# A nanobody against uroporphyrin-III C-methyltransferase

Our target is uroporphyrin-III C-methyltransferase from Parvarchaeum: MIEIARVYNHKHDDFSILVDRVWPRGLKKQDVMADLWARDIAPSNQLRKWFSHDETKWKEFRTRYIKELSSKENLSRLKEIKELEKKHVKITLLFGAKNEKYNQAVVLKSVLDKMK

Our starting nanobody, numbered sequentially along its chain: QVQLQESGGGLVQPGGSLRLSCAASGLYILIIAVGWFRQAPGKEREFVAMITRADGRTDYADSVKGRFTISRDNGKNTVYLQMDSLKPEDTAVYYCAAAKKFPDDYRDESKYSSWGQGTQVTVSS

Co-folded model of the target and the binder:
């Protein structure tokens, strides 16, 4: 199954994937409890900066990000995450944002949950 | 599981160029970094270059810096080593390798868990 968690609150678990485009502030690479950094499926720099976690932009952010995820490269990465899900009890998508309701990991989970 | 296959080796004159490819099959997302290593007959295997999959950060051995360029195409699950201004001293079997955990030293071959079979590069007049 796919779950999401803040990287700063994350405990050791089955398999975890950091989905931020920018490395989390204040964390050393050796201190992050992530098995992978999937920077390449995170929102583009342009989309990330435009959204800036502005709740009023959430609906349009979700639409634009889902469109970015439909590229051939991103679909390949998403299919690989679905294959990893079959090999693990749980996949945790890690994010740095304080807003746990309106972030890229929420969108990624919804997309992955609808994939076979 | 990630499998790697090198290609692009061959015979070239001094001053010539070759482009090596390292094609990954399986779960490419598991790759943290790809490194190129080389081994001449009777010598220890040595680091050549590395690139990280996620952010494309690179490093080069001093002996190849300015002559070799590593790059990646994440859409094709492939890493390239462009080798220019080749010298007889570059003659070796070239291996690509993948690190699947964040290493503390990307030049350390023991941090790479998946290895290709190697491709021969020969620089001779």
């Amino acid at each position: 199954m796919i779950e999401i968690a803040r990287v700063y609150n994350h405990k050791h678990d089955d398999f975890s994937i950091l989905v931020d485009r920018v490395w989390p502030r204040g964390l050393k690479k050796q201190d992050v409890m992530a098995d992978l950094w999937a920077r390449d499926i995170a929102p583009s720099n342009q989309l990330r900066k435009w959204f800036s976690h502005d709740e009023t932009k959430w609906k349009e952010f979700r639409t634009r990000y889902i469109k970015e995820l439909s590229s051939k490269e991103n679909l390949s990465r998403l299919k690989e995450i679905k294959e990893l899900e079959k090999k693990h009890v749980k996949i945790t998508l890690l994010f740095g944002a304080k807003n746990e309701k309106y972030n890229q990991a929420v969108v990624l989970k919804s997309v992955l949950d609808k994939m076979k | 599981q990630v499998q790697l296959q090198e290609s692009g080796g061959g015979l070239v004159q001094p001053g010539g160029s070759l482009r090596l490819s390292c094609a990954a099959s399986g779960l490419y997302i598991l790759i943290i970094a790809v490194g190129w290593f080389r081994q001449a007959p009777g010598k220890e295997r040595e680091f050549v270059a590395m690139i990280t999959r996620a952010d494309g950060r690179t490093d080069y051995a001093d002996s190849v810096k300015g002559r070799f360029t590593i790059s990646r195409d994440n859409g094709k699950n492939t890493v390239y080593l462009q080798m220019d201004s080749l010298k007889p001293e570059d003659t070796a079997v070239y291996y690509c390798a993948a690190a699947k955990k964040f290493p503390d030293d990307y030049r350390d071959e023991s941090k790479y868990s998946s290895w290709g079979q190697g491709t021969q590069v020969t620089v001779s007049s």

Every structure and binding effect here is inferred by computation, and none is observed in an experiment.

## CDR1 and CDR2 at the target's helix and loop

In round one, L27N + D55W makes predicted binding much weaker than the starting design's. Beforehand, the binder's Leu27, in CDR1, rests against Glu80, Glu83 and Leu84 on a target helix, while its Asp55, in CDR2, lies against Trp37 in a target loop. Afterwards, the model cannot place the nanobody reliably. Lost hydrophobic contact or added bulk could be responsible, but we cannot separate the two.

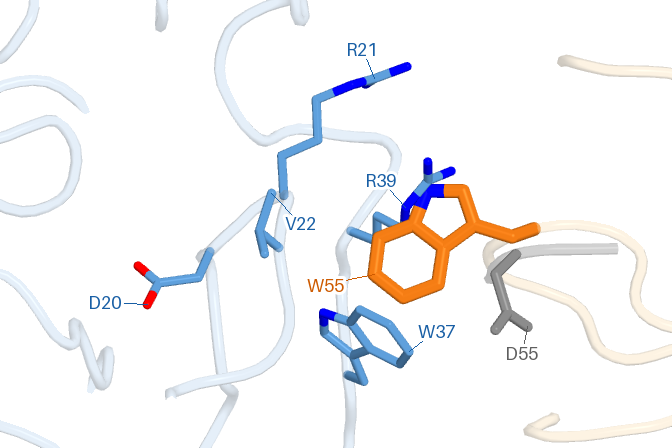
D55W laid onto the earlier pose near target Trp37 and Arg39, with the old side chain gray, the new one orange and target residues blue. Throughout, dashed lines are the polar contacts of just the one model drawn; the text counts only contacts that most of the models share.

Round two tries I29N, which is predicted to make the nanobody bind far worse. Ile29, in CDR1, nestles among target Leu36, Arg77, Glu80 and Ile81, and makes a backbone hydrogen bond with Glu80. With asparagine, no dependable pose emerges. The side chains are similar in size, so I suspect that a polar amide is a poor match for this partly hydrophobic spot.

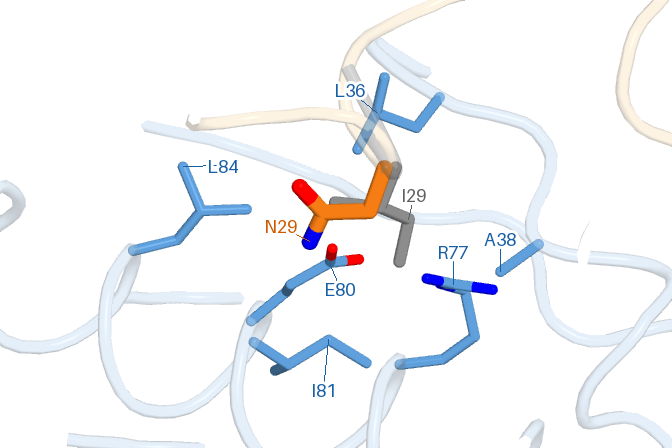
I29N laid onto the earlier pose, among target Leu36, Arg77, Glu80 and Ile81.

In round three, the R53K + A54S variant's predicted affinity sinks below the running best. In CDR2, Arg53 has a salt bridge with target Asp40 and a hydrogen bond to the backbone of target Trp37; lysine holds no lasting contact. Ser54 keeps alanine's contact with Trp37, hydrogen-bonds to its backbone and reaches target Arg39. Elsewhere, framework Asn74 gains a hydrogen bond to target Asp40, and binder Ile29 leaves target Arg77. So new hydrogen bonds do not guarantee a better design, though we cannot say which mutation does the harm.

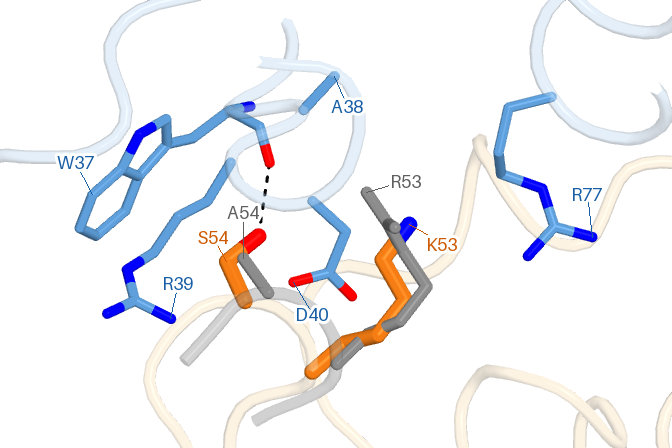
R53K + A54S beside target Trp37, Arg39 and Asp40.

## CDR1 and its surroundings

Round four is V34M + P103S, and basically it pushes modelled binding sharply downward. Neither Val34 in CDR1 nor Pro103 in CDR3 steadily touches the target, yet the variant has no trustworthy pose. The contacts do not explain this; a change in the nanobody's own loop shapes is one possibility.

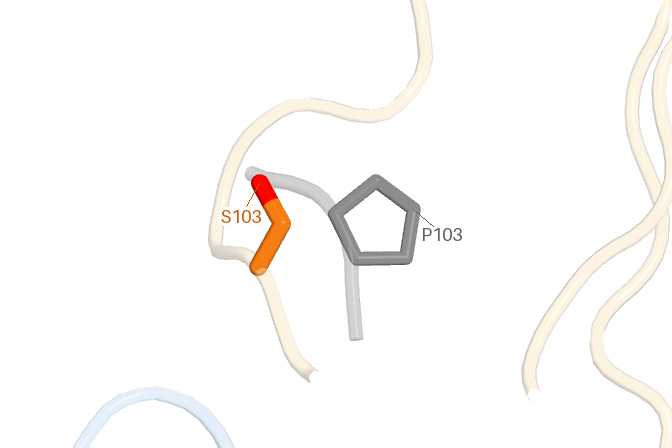
P103S, with no target residue near enough to draw.

In round five, L27W is strongly detrimental to predicted binding. The binder's leucine fits against target Glu80, Glu83 and Leu84, whereas the tryptophan variant cannot be placed with confidence. Both side chains are hydrophobic, which suggests that size and shape matter along this helix.

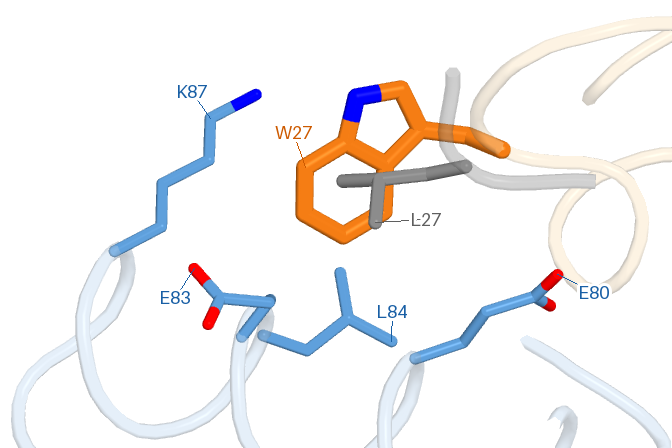
L27W beside target Glu80, Glu83, Leu84 and Lys87.

For round six, our model suggests that L30I + P103S greatly hinders recognition of the target. Leu30, in CDR1, spans target Leu36 and Leu84, and after the mutations the pose is uncertain. Isoleucine branches nearer the backbone and might fit that gap poorly, but the missing CDR3 proline could also be to blame.

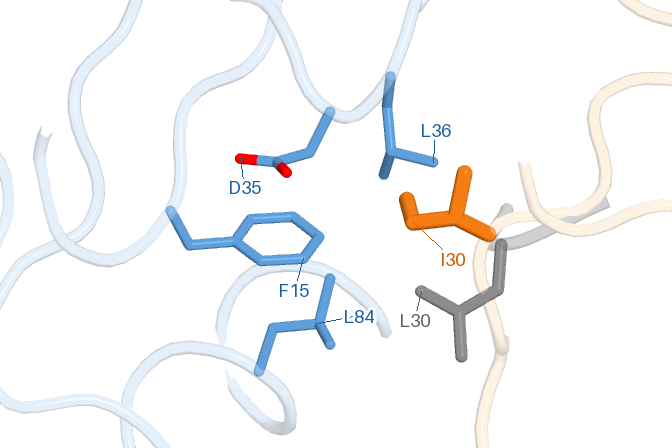
L30I laid onto the earlier pose, near target Phe15, Leu36 and Leu84.

In round seven, Y28T makes computed binding much weaker. Tyr28, in CDR1, lies against target Arg77 and has a backbone hydrogen bond with target Glu80. Threonine hydrogen-bonds to Glu80 but gives up Arg77, and other contacts shift. Binder Leu27 loses target Leu84, binder Ile29 trades Arg77 for Leu84, and binder Arg53 loses its bond to target Trp37. In the framework, Asn74 gains a hydrogen bond to target Asp40, while Arg72 approaches the like-charged target Arg39. I infer that the aromatic ring helps seat the whole nanobody.

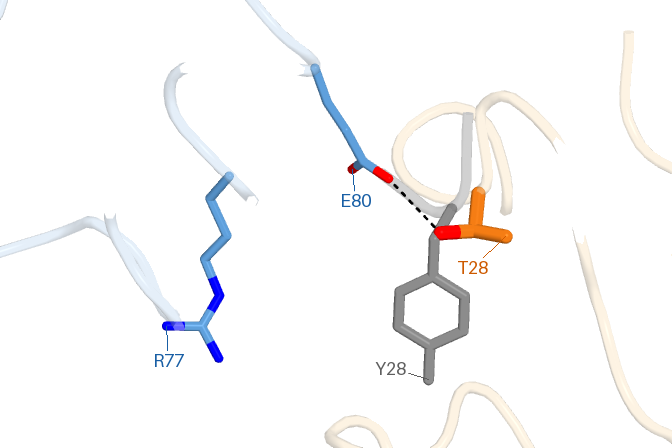
Y28T beside target Arg77 and Glu80.

Round eight tries G26N, which is expected to make the nanobody bind far worse. Gly26, in CDR1, only grazes target Glu80, and the asparagine variant finds no convincing pose. So faint a contact explains little. Perhaps the loop needs a backbone shape that comes most easily to glycine.

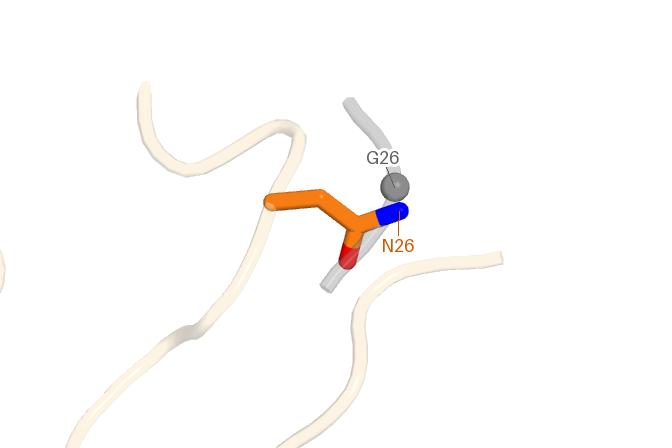
G26N, with no target residue within drawing distance.

## Around target Trp37, Lys29 and Leu84

In round nine, the R53K + D55E variant's predicted affinity falls far below the running best, still our starting design. Lys53 again lacks arginine's contacts with target Trp37 and Asp40. Glu55 stays against Trp37 and adds a salt bridge to target Lys29, while binder Ala54 gains packing and a backbone hydrogen bond with target Arg39. But framework Arg72 nears that same positive residue, and CDR1 loosens: Leu27 loses target Leu84, and Ile29 loses target Leu36 and Arg77. The gains in CDR2 may come at the expense of CDR1's fit.

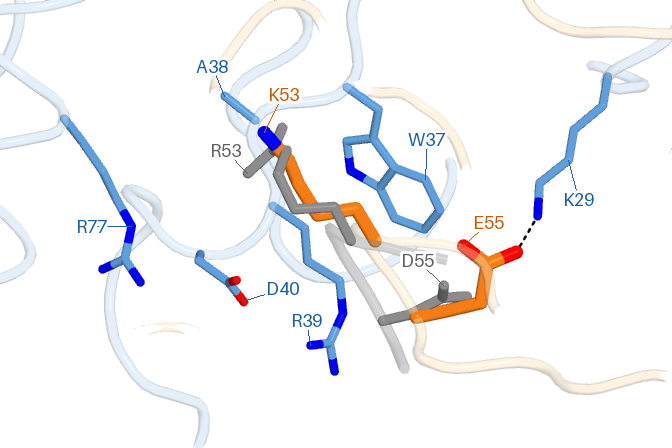
R53K + D55E with target Lys29, Trp37, Arg39 and Asp40.

Round ten is L27F + Y28Q, which basically drives predicted binding steeply downward. The original CDR1 pair covers target Arg77, Glu80, Glu83 and Leu84, and the new pair yields no reliable placement. That agrees with the single mutations at these positions, although we cannot divide the blame here.

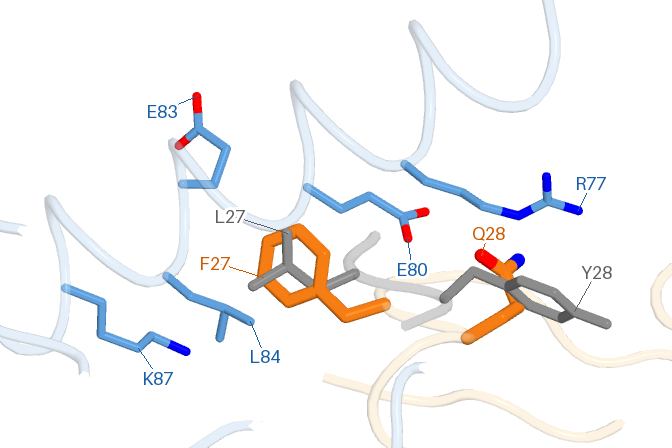
L27F + Y28Q along target Arg77, Glu80, Glu83 and Leu84.

In round eleven, A54L is highly detrimental to modelled binding. The binder's Ala54 sets its methyl group against target Trp37, and with leucine the model no longer settles on a pose. There may be room only for a small side chain.

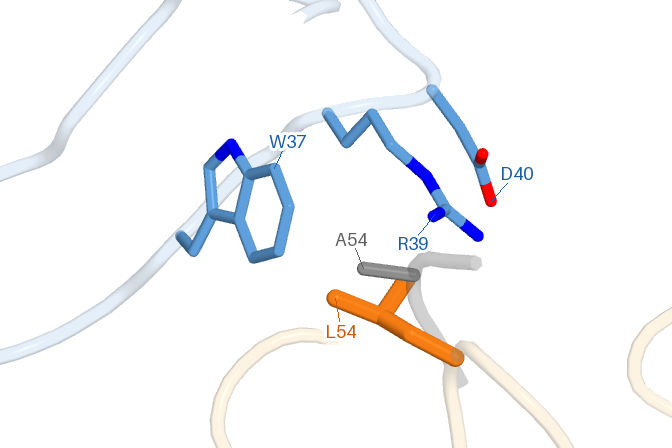
A54L beside target Trp37, Arg39 and Asp40.

For round twelve, our model suggests that R57E + K100T enhances recognition of the target. Arg57, in CDR2, puts a positive charge near target Lys29, and glutamate turns that pairing into a salt bridge. In CDR3, Lys100 merely brushes target Asp35, Thr100 has no lasting contact, and Phe102 lets go of target Leu36. The charge reversal is a plausible explanation, but neither mutation is tested alone. We carry both forward as the running best.

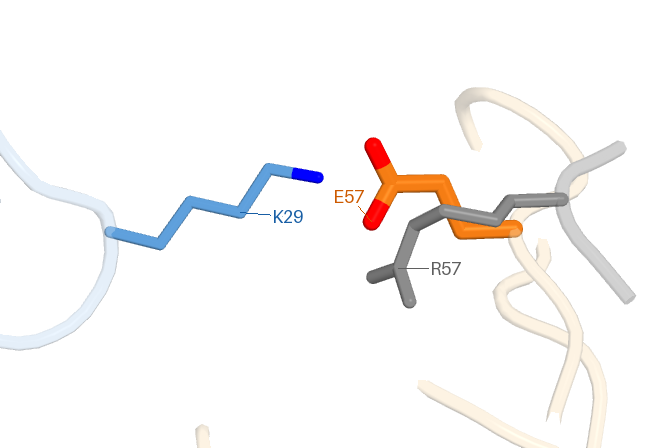
R57E beside target Lys29.

## Along the target loop near Leu36

In round thirteen, L30A makes predicted binding weaker. The binder's leucine touches both target Leu36 and Leu84, while alanine hardly reaches Leu36. Next door, binder Ile29 exchanges target Leu36 for Ala38. Alanine seems too short to fill this hydrophobic gap, and we keep leucine.

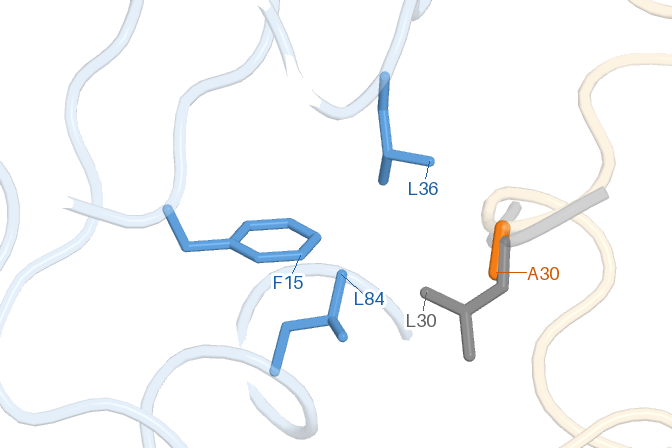
L30A among target Phe15, Leu36 and Leu84.

Round fourteen tries L30I + E57R, which is computed to make the nanobody bind far worse. It reshapes the binder side chain between target Leu36 and Leu84 and removes the acidic partner of target Lys29, leaving no dependable pose. Both variants containing L30I fare badly, but each carries another mutation, so isoleucine's own effect is unresolved.

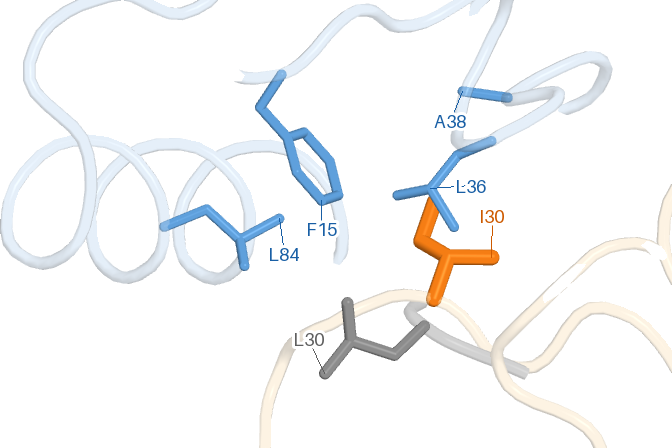
L30I laid onto the earlier pose, with target Phe15, Leu36, Ala38 and Leu84.

In round fifteen, the R53M variant's predicted affinity rises above the running best, and we keep the mutation. The binder's arginine bonds to target Asp40 and the Trp37 backbone, whereas methionine makes no persistent contact. Framework Asn74 now hydrogen-bonds to Asp40, and binder Phe102 returns to target Leu36. So that salt bridge appears dispensable. The benefit may be indirect, but losing arginine's contacts cannot be the whole story, since both lysine variants lose them too.

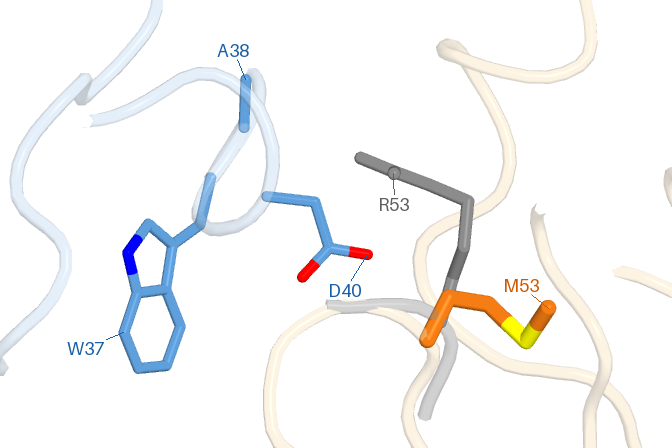
R53M beside target Trp37, Ala38 and Asp40.

## The whole interface

The overall best design carries R53M + R57E + K100T. Its interface is confidently modelled, and it is predicted to bind far better than the start.

Its sequence is: QVQLQESGGGLVQPGGSLRLSCAASGLYILIIAVGWFRQAPGKEREFVAMITMADGETDYADSVKGRFTISRDNGKNTVYLQMDSLKPEDTAVYYCAAATKFPDDYRDESKYSSWGQGTQVTVSS

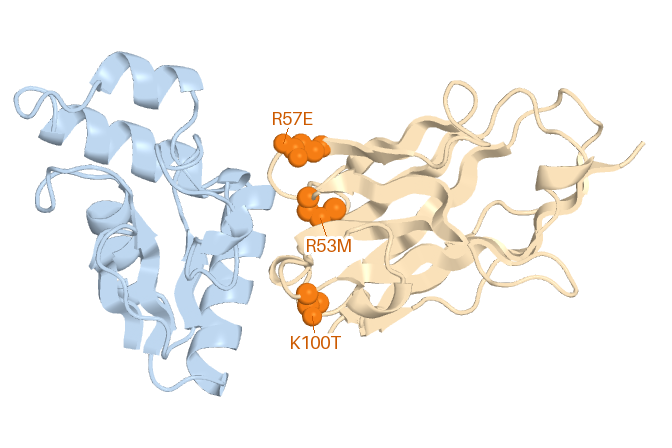
The final complex, with the target pale blue, the binder pale orange and the side chains that differ from the start as orange spheres.

So what does this target want? The predictions favor an intact CDR1 against the target's Leu36 and its helix from Arg77 to Leu84. On the binder, that means leucines at 27 and 30, an aromatic tyrosine at 28 and a hydrophobic isoleucine at 29, preceded by glycine at 26. Binder Ile32 and Phe102 also cover target Leu36, while framework Asn74 and Asn77 supply hydrogen bonds to target Asp40 and Arg77.

In CDR2, the predictions favor a small alanine at 54 against target Trp37, and acidic side chains at 55 and 57, both of which form salt bridges with target Lys29 in the best design. Neutral methionine does better than arginine at 53.

They argue against extra bulk at binder positions 27 and 54, a polar amide at 29, and shorter side chains at 28 and 30. Lysine at 53, isoleucine at 30 and serine at 103 also deserve caution, though they appear only in pairs. Above all, they warn against gaining a polar contact at the cost of CDR1's packing.